# Fitting a nanobody to baseplate protein GpW

A methionine on a target loop was the landmark of this site, with CDR1, CDR3 and the framework of the starting nanobody all gathered around it. The target was GpW, a baseplate assembly protein from an Enterobacterales prophage. The structures were predicted and the binding changes computed from them, so nothing here was measured.

Target sequence: MSTGYTGMNHAGYGTLTDIDHLNQSITDIILTPEGSRVMRREYGSNLPALLDSPANEITRLRCMSAAVIAITRWEPRVAINSVDLTWRNNGSAVLSMSYLIVSTMQSASISVDIQGGKDADN

Starting nanobody: QVQLVETGGGLVQAGGSLRLSCVASGGISSNSVVGWFRQAPGKERDFVAGIRLINGSTYYQDSVKGRFTISRDNAKNTVYLQMNSLKPEDTAVYYCKAVKLTVYSNSPMPEVWGRGTLVTVSS

Here is the predicted structure of the unmutated complex.
């Protein structure tokens, strides 16, 4: 299974293992459709469903909001600084996020590759 | 431009209590995280407790859970650390740190430290 993310440790207070676990959690929340887990139906984000919509600015803003809502709810160890979503030519998107690790108050970043619903033939 | 001043440190007997204050002059954005760190002699500076000012979410190091409480008074630009049931191992210089979260993904997050206040817990 691909990690689906790229991140870095900006200040050296956290270990690479700790940041990898945070980035895995963030990625899982983003890519898990809300309602898809039997034991936790609210877990995840609306982002996968929103990527079925046309790749326009309104959809981009909705995706960014969905990411903020989901991460804020399900990953309390991070405080989101900023989020950005960039469309790719193949119908996929890249979600970029910078955040503060609350327990060390150090910054970090992640990029999550998100597949669109129409990306079957590549 | 934001300056942090810690007060409330001092000498206290084991089992006692102290309340530290961190006052942010120049104002502090509600989109900030404020935390307390401590440094004992010969050790690295360690996280103690933190609070996100916009929603009041709090975070604690395991060794202080149940004994320390972080709180805020946004109107006074002040964050408090109530330290109860103090132990000699809590002896340290306590520092306040603030990090302002920005809206731009490629911008550094501005951060500031206070000068520290000494807490000594005697047996």
């Amino acid at each position: 299974m691909s990690t689906g993310y790229t991140g870095m440790n900006h200040a050296g207070y956290g270990t690479l293992t700790d940041i990898d676990h945070l980035n895995q959690s963030i990625t899982d929340i983003i890519l898990t459709p809300e309602g898809s887990r039997v034991m936790r139906r609210e877990y995840g984000s609306n982002l996968p469903a929103l990527l079925d919509s046309p790749a326009n600015e309104i959809t981009r803003l909705r995706c960014m909001s969905a990411a903020v809502i989901a991460i804020t709810r399900w990953e309390p160890r991070v405080a989101i600084n900023s989020v950005d979503l960039t469309w790719r030519n193949n119908g996929s998107a890249v979600l970029s996020m910078s955040y503060l690790i609350v327990s060390t108050m150090q910054s970090a970043s992640i990029s999550v590759d998100i597949q669109g619903g129409k990306d079957a033939d590549n | 431009q934001v300056q942090l001043v810690e007060t409330g440190g001092g000498l206290v007997q084991a089992g006692g209590s102290l309340r530290l204050s961190c006052v942010a002059s120049g104002g502090i954005s509600s989109n900030s995280v404020v935390g307390w760190f401590r440094q004992a002699p010969g050790k690295e500076r360690d996280f103690v407790a933190g609070i996100r000012l916009i929603n009041g979410s709090t975070y604690y190091q395991d060794s202080v859970k149940g004994r320390f409480t972080i709180s805020r008074d946004n109107a006074k630009n002040t964050v408090y650390l109530q330290m109860n049931s103090l132990k000699p191992e809590d002896t340290a210089v306590y520092y306040c740190k603030a990090v302002k979260l920005t809206v731009y993904s490629n911008s550094p997050m501005p951060e500031v430290w206070g000068r520290g206040t000494l807490v000594t817990v005697s047996s």

Numbering runs sequentially along each chain, without an antibody scheme, making that methionine GpW Met105. Each mutant was built on the parent sequence, meaning the best design up to that point.

## The Met105 loop and the fringe of CDR3

K97E with V99G made predicted binding weaker. In the parent sequence, CDR3 Lys97 lay against GpW Met105 and hydrogen-bonded to its backbone, while binder Val99 covered target Leu100 and Met105. The mutant could not be placed reliably. Glutamate cannot donate that hydrogen bond and glycine has no side chain to bury, so either could have been responsible.

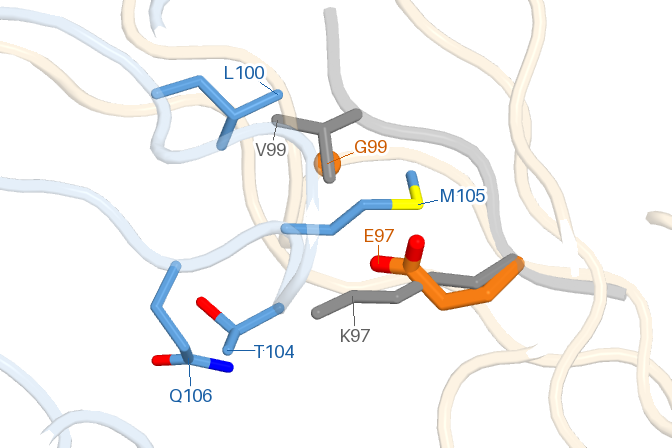
V99G and K97E are overlaid on the parent pose near GpW Leu100, Thr104 and Met105, with old side chains gray, new ones orange and target residues blue. The close-ups each come from a single predicted structure, whose polar contacts are dashed; the description keeps to bonds found in a majority of the models.

Consider S105G, which left modelled binding about the same. The nanobody's Ser105, in CDR3, only grazed GpW Ser82, and glycine kept no consistent contact. There was apparently little to lose, and the parent sequence stayed.

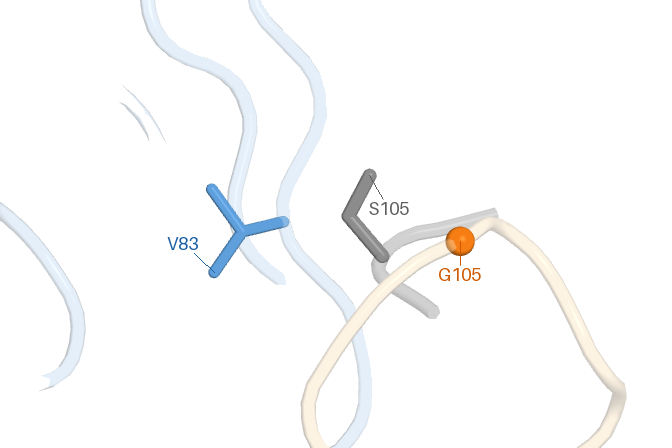
S105G is shown near GpW Val83, with the old binder laid onto the new pose.

Status of G35F: predicted affinity fell below that of the parent sequence. CDR1 Gly35 sat just within reach of GpW Met105, and the mutant had no trustworthy binding mode. Aromatic rings often pair well with methionine, but this position may have lacked room for one.

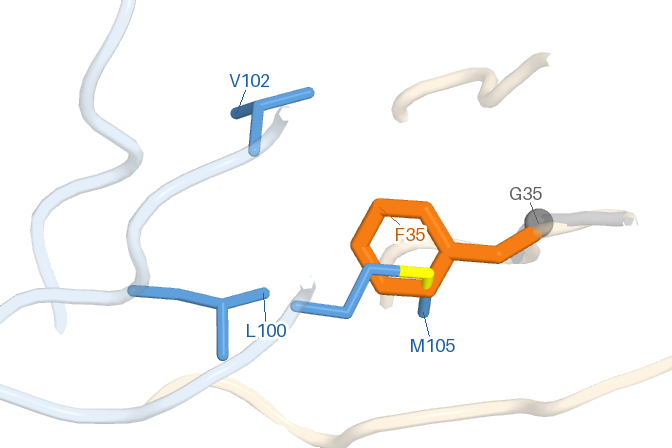
G35F is overlaid on the parent pose beside GpW Leu100, Val102 and Met105.

G35I with S105T was a loss for computed binding. The original residues had only brushed GpW Met105 and Ser82, respectively, and the new complex was uncertain. Crowding at position 35 would fit both isoleucine and phenylalanine, although threonine's share could not be separated.

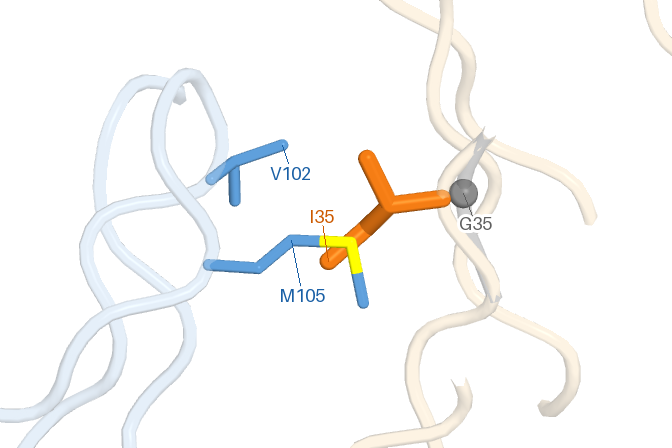
G35I is overlaid on the parent pose next to GpW Val102 and Met105.

## The Asn81 strand and the Pro76 loop

V103L made predicted binding stronger. CDR3 Val103 had hardly reached GpW Asn81 and Ser82, whereas leucine rested against Asn81 and hydrogen-bonded to it through the binder's backbone, including a pairing of the two main chains. A leucine side chain cannot form hydrogen bonds, so it probably helped by seating the loop along the target strand. This mutant became the parent sequence.

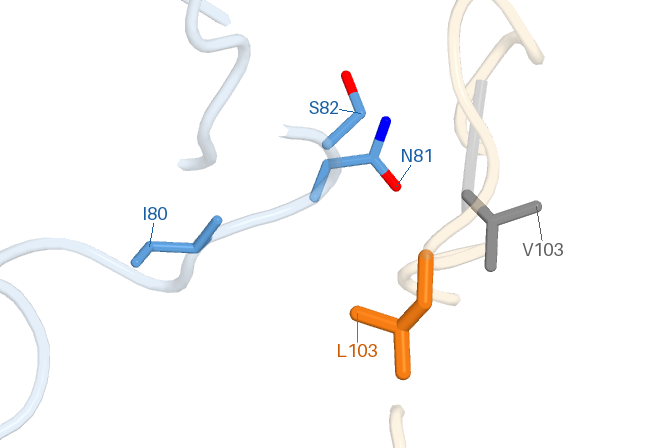
V103L is shown alongside GpW Ile80, Asn81 and Ser82.

Consider Y59F, which had little effect on expected binding. CDR2 Tyr59 hydrogen-bonded to the backbone of GpW Pro76 and leaned on target Val102. Phenylalanine kept only the Val102 contact, suggesting that the hydroxyl contributed little, perhaps because water could satisfy the same backbone group. Tyrosine stayed in the parent sequence.

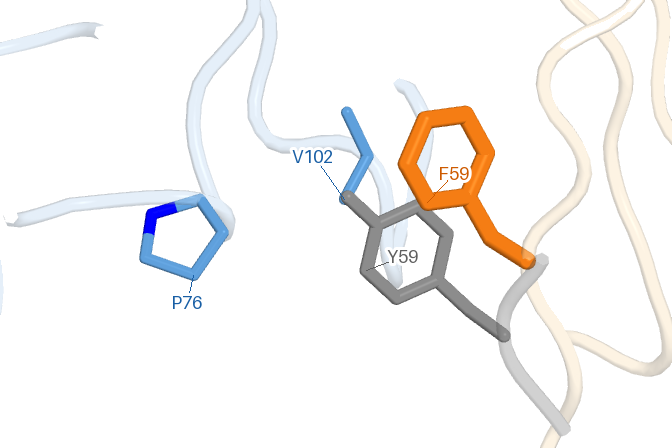
Y59F is shown with GpW Pro76 and Val102.

Status of V34L with T102D: modelled affinity was diminished. CDR1 Val34 had only skimmed GpW Met105, but CDR3 Thr102 had hydrogen-bonded to target Asn81 through both backbone and side chain. No dependable pose emerged for the mutant. Aspartate adds charge and removes a hydroxyl donor, which may have upset that pairing, though leucine could also have contributed.

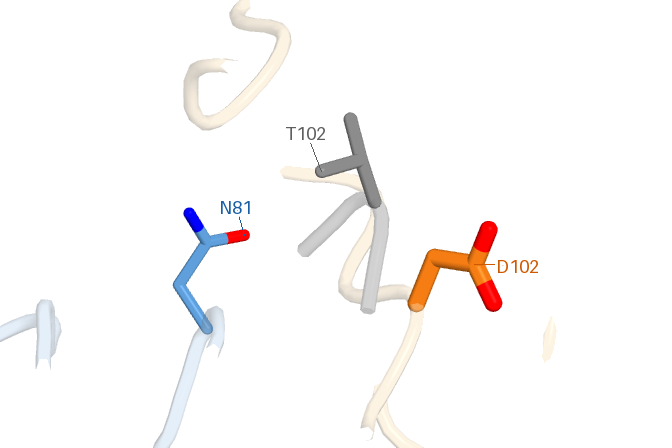
T102D is shown beside GpW Asn81.

## The hydrophobic patch around Leu100

V34Y with M109Y was a predicted loss for binding. CDR3 Met109 had stretched across GpW Asn81, Leu100 and Ser107, while binder Val34 was marginal to the interface. The mutant's contacts could not be established. A rigid ring may have followed that surface less well than flexible methionine, or Tyr34 may have strained the nanobody itself.

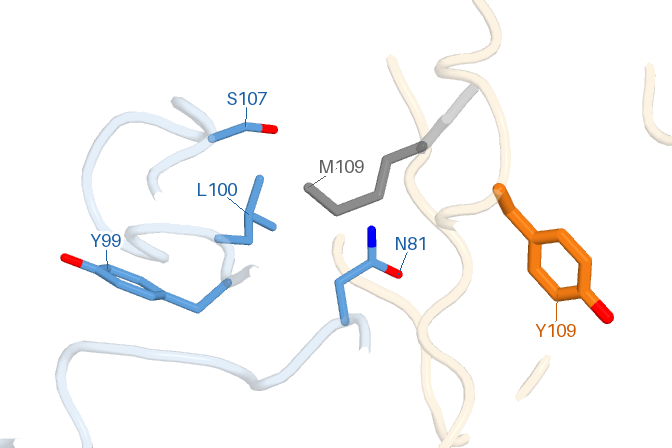
M109Y is shown among GpW Asn81, Tyr99, Leu100 and Ser107.

V33I with T102I made computed binding weaker. CDR1 Val33 had nestled against GpW Leu100 and Met105, and the mutant found no convincing placement. Isoleucine added bulk there and, at position 102, removed the hydroxyl that had bonded to target Asn81. Either was a plausible cause.

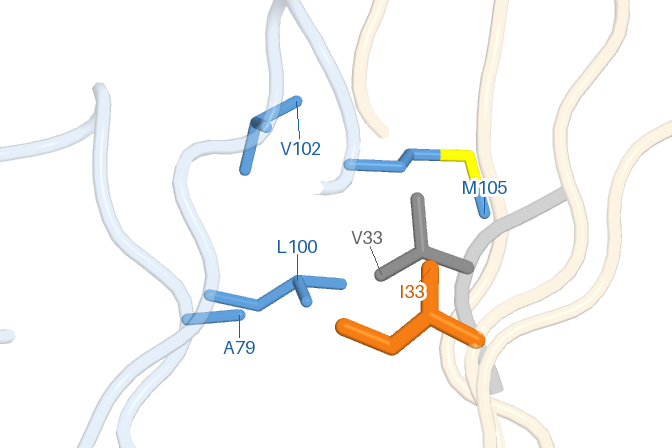
V33I is shown with GpW Ala79, Leu100, Val102 and Met105.

Consider A98I with L101M, which improved predicted binding. Within CDR3, position 98 only grazed GpW Met105 before and after, while Met101 kept leucine's contacts with target Ala79 and Leu100 and also reached Asn81. Elsewhere, binder Phe47 gained contact with GpW Val102, and binder Arg52 and Lys97 gained hydrogen bonds to the backbones of target Ile80 and Thr104, respectively. Methionine's longer reach was a tempting explanation, but neither substitution was tested alone. Both entered the parent sequence.

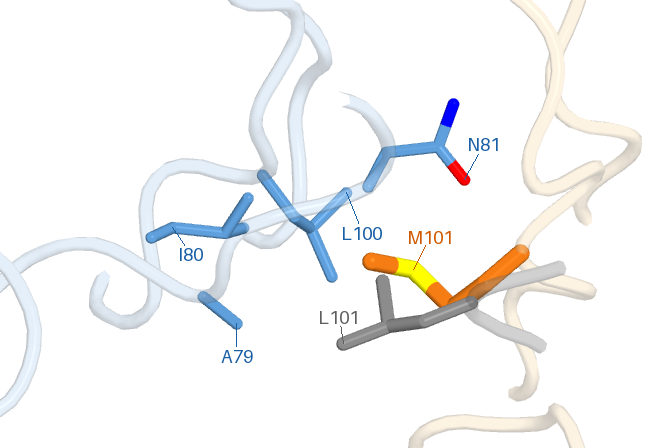
L101M is shown against GpW Ala79, Ile80, Asn81 and Leu100.

## Around Thr104, Met105 and Ser82

Status of G35R with S105L: expected affinity dropped sharply. Binder Gly35 still lay at the edge of GpW Met105, and the backbone of binder Ser105 now hydrogen-bonded to target Ser82. The mutant gave no reliable complex. Arginine fitted the idea that position 35 lacked space, with buried charge a possible further cost, but leucine might also have disturbed CDR3.

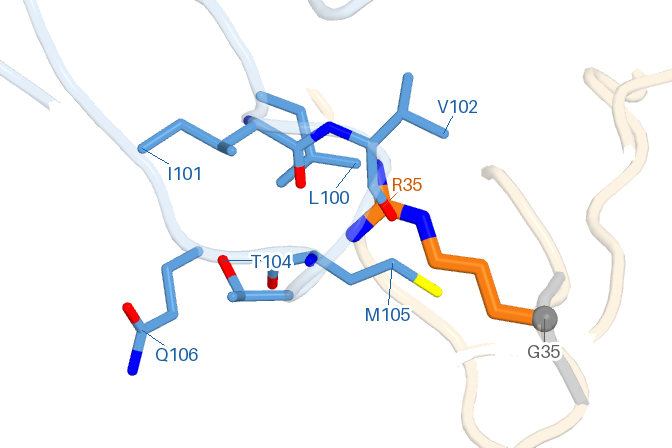
G35R is overlaid on the parent pose near GpW Leu100, Val102, Thr104 and Met105.

K97E with Y104S was a large loss for modelled binding. Binder Lys97 had touched GpW Met105 and bonded to the backbones of Thr104 and Met105, while binder Tyr104 lightly brushed target Asn81, Ser82 and Ser98. The new pose was unresolved. A carboxylate would be a poor partner for backbone carbonyls, consistent with both K97E mutants, although each carried a second substitution.

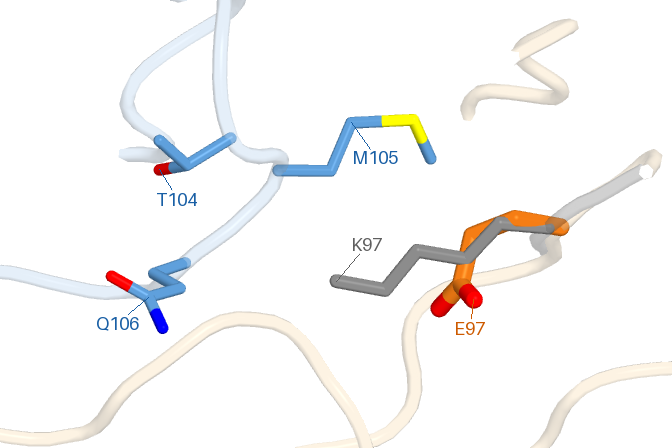
K97E is overlaid on the parent pose by GpW Thr104, Met105 and Gln106.

## CDR2 and the target stretch around Arg77

R52N with Y59V made predicted binding much stronger, and both were carried forward. Binder Arg52 had bonded to the backbone of GpW Ile80, whereas Asn52 merely skirted target Val78 and Ala79. Val59 kept tyrosine's contact with GpW Val102 and added Arg77.

The pose also shifted. Binder Val33 reached target Val102, binder Asn55 met Thr72 on a target helix, and binder Tyr104 formed a main-chain hydrogen bond with the backbone of GpW Asn81. Meanwhile, framework Phe37 left target Thr104, and binder Lys97 lost its hydrogen bonds to that loop. The smaller CDR2 side chains may have let the nanobody settle into a better overall fit, though their separate roles were unknown.

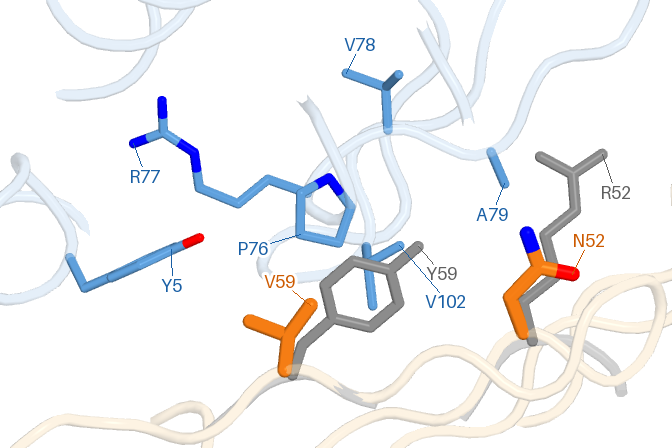
Y59V and R52N are shown near GpW Arg77, Val78, Ala79 and Val102, with the old binder laid onto the new pose.

## CDR1 beside Met105

Consider V34A with S105D, which worsened computed binding. Both before and after, binder position 34 scarcely touched GpW Met105, and binder position 105 scarcely touched target Asn81. The contacts did not explain this result.

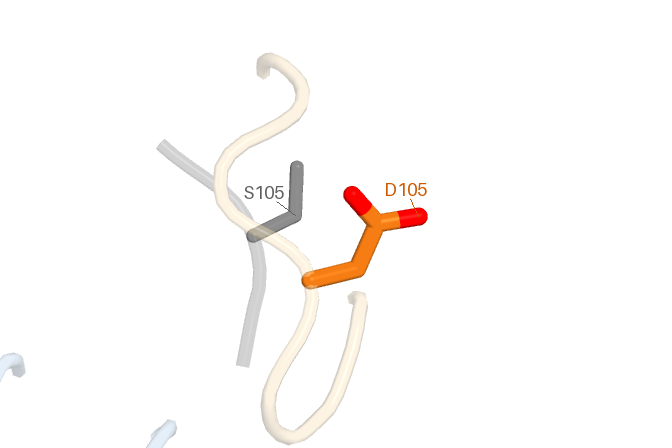
S105D is shown with no target residue close enough to be drawn.

Status of V33I with V34M: predicted affinity fell far below that of the parent sequence. Binder Val33 had fitted against GpW Leu100, Val102 and Met105, with its neighbour Val34 only glancing Met105. The mutant could not be positioned with confidence. Both substitutions stayed hydrophobic, so size or shape was the likelier problem, at either position.

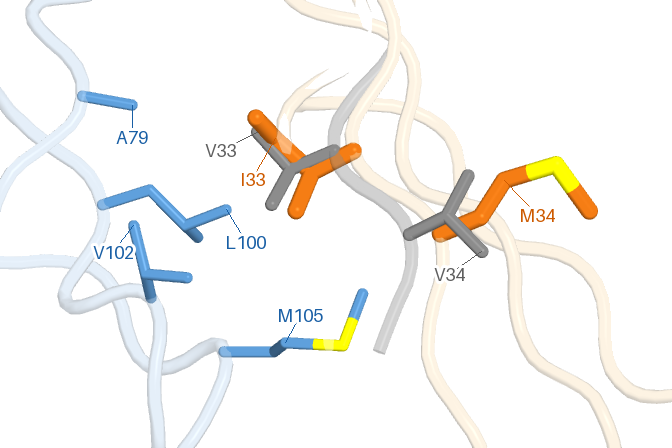
V33I and V34M are shown with GpW Ala79, Leu100, Val102 and Met105.

## The interface as a whole

The best design combined R52N, Y59V, A98I, L101M and V103L. It had a confidently modelled interface and was predicted to bind far better than the starting nanobody.

Final sequence: QVQLVETGGGLVQAGGSLRLSCVASGGISSNSVVGWFRQAPGKERDFVAGINLINGSTVYQDSVKGRFTISRDNAKNTVYLQMNSLKPEDTAVYYCKIVKMTLYSNSPMPEVWGRGTLVTVSS

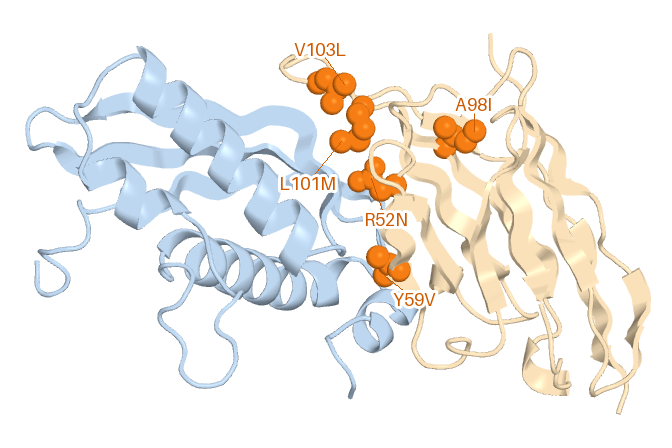
The final complex is shown with GpW pale blue, the nanobody pale orange and side chains that differ from the start as orange spheres.

The predictions favored a binder that covered GpW Leu100, Val102 and Met105 with nonpolar surface. That came from compact valines at binder positions 33 and 99 and the framework rings of Phe37 and Phe47, with Lys97 alongside. They also favored a CDR3 running along target Asn81, with flexible methionines at 101 and 109, a hydroxyl at 102, and backbone hydrogen bonds from Thr102, Leu103 and Tyr104. In CDR2, the smaller pair of Asn52 and Val59 was preferred, even at the cost of some hydrogen bonds.

The clearest thing to avoid was bulk at binder Gly35. Replacing Val34, enlarging Val33, putting glutamate at 97 and removing the Thr102 hydroxyl also repeatedly accompanied weaker predicted binding, though always alongside another substitution, so those cautions were less certain.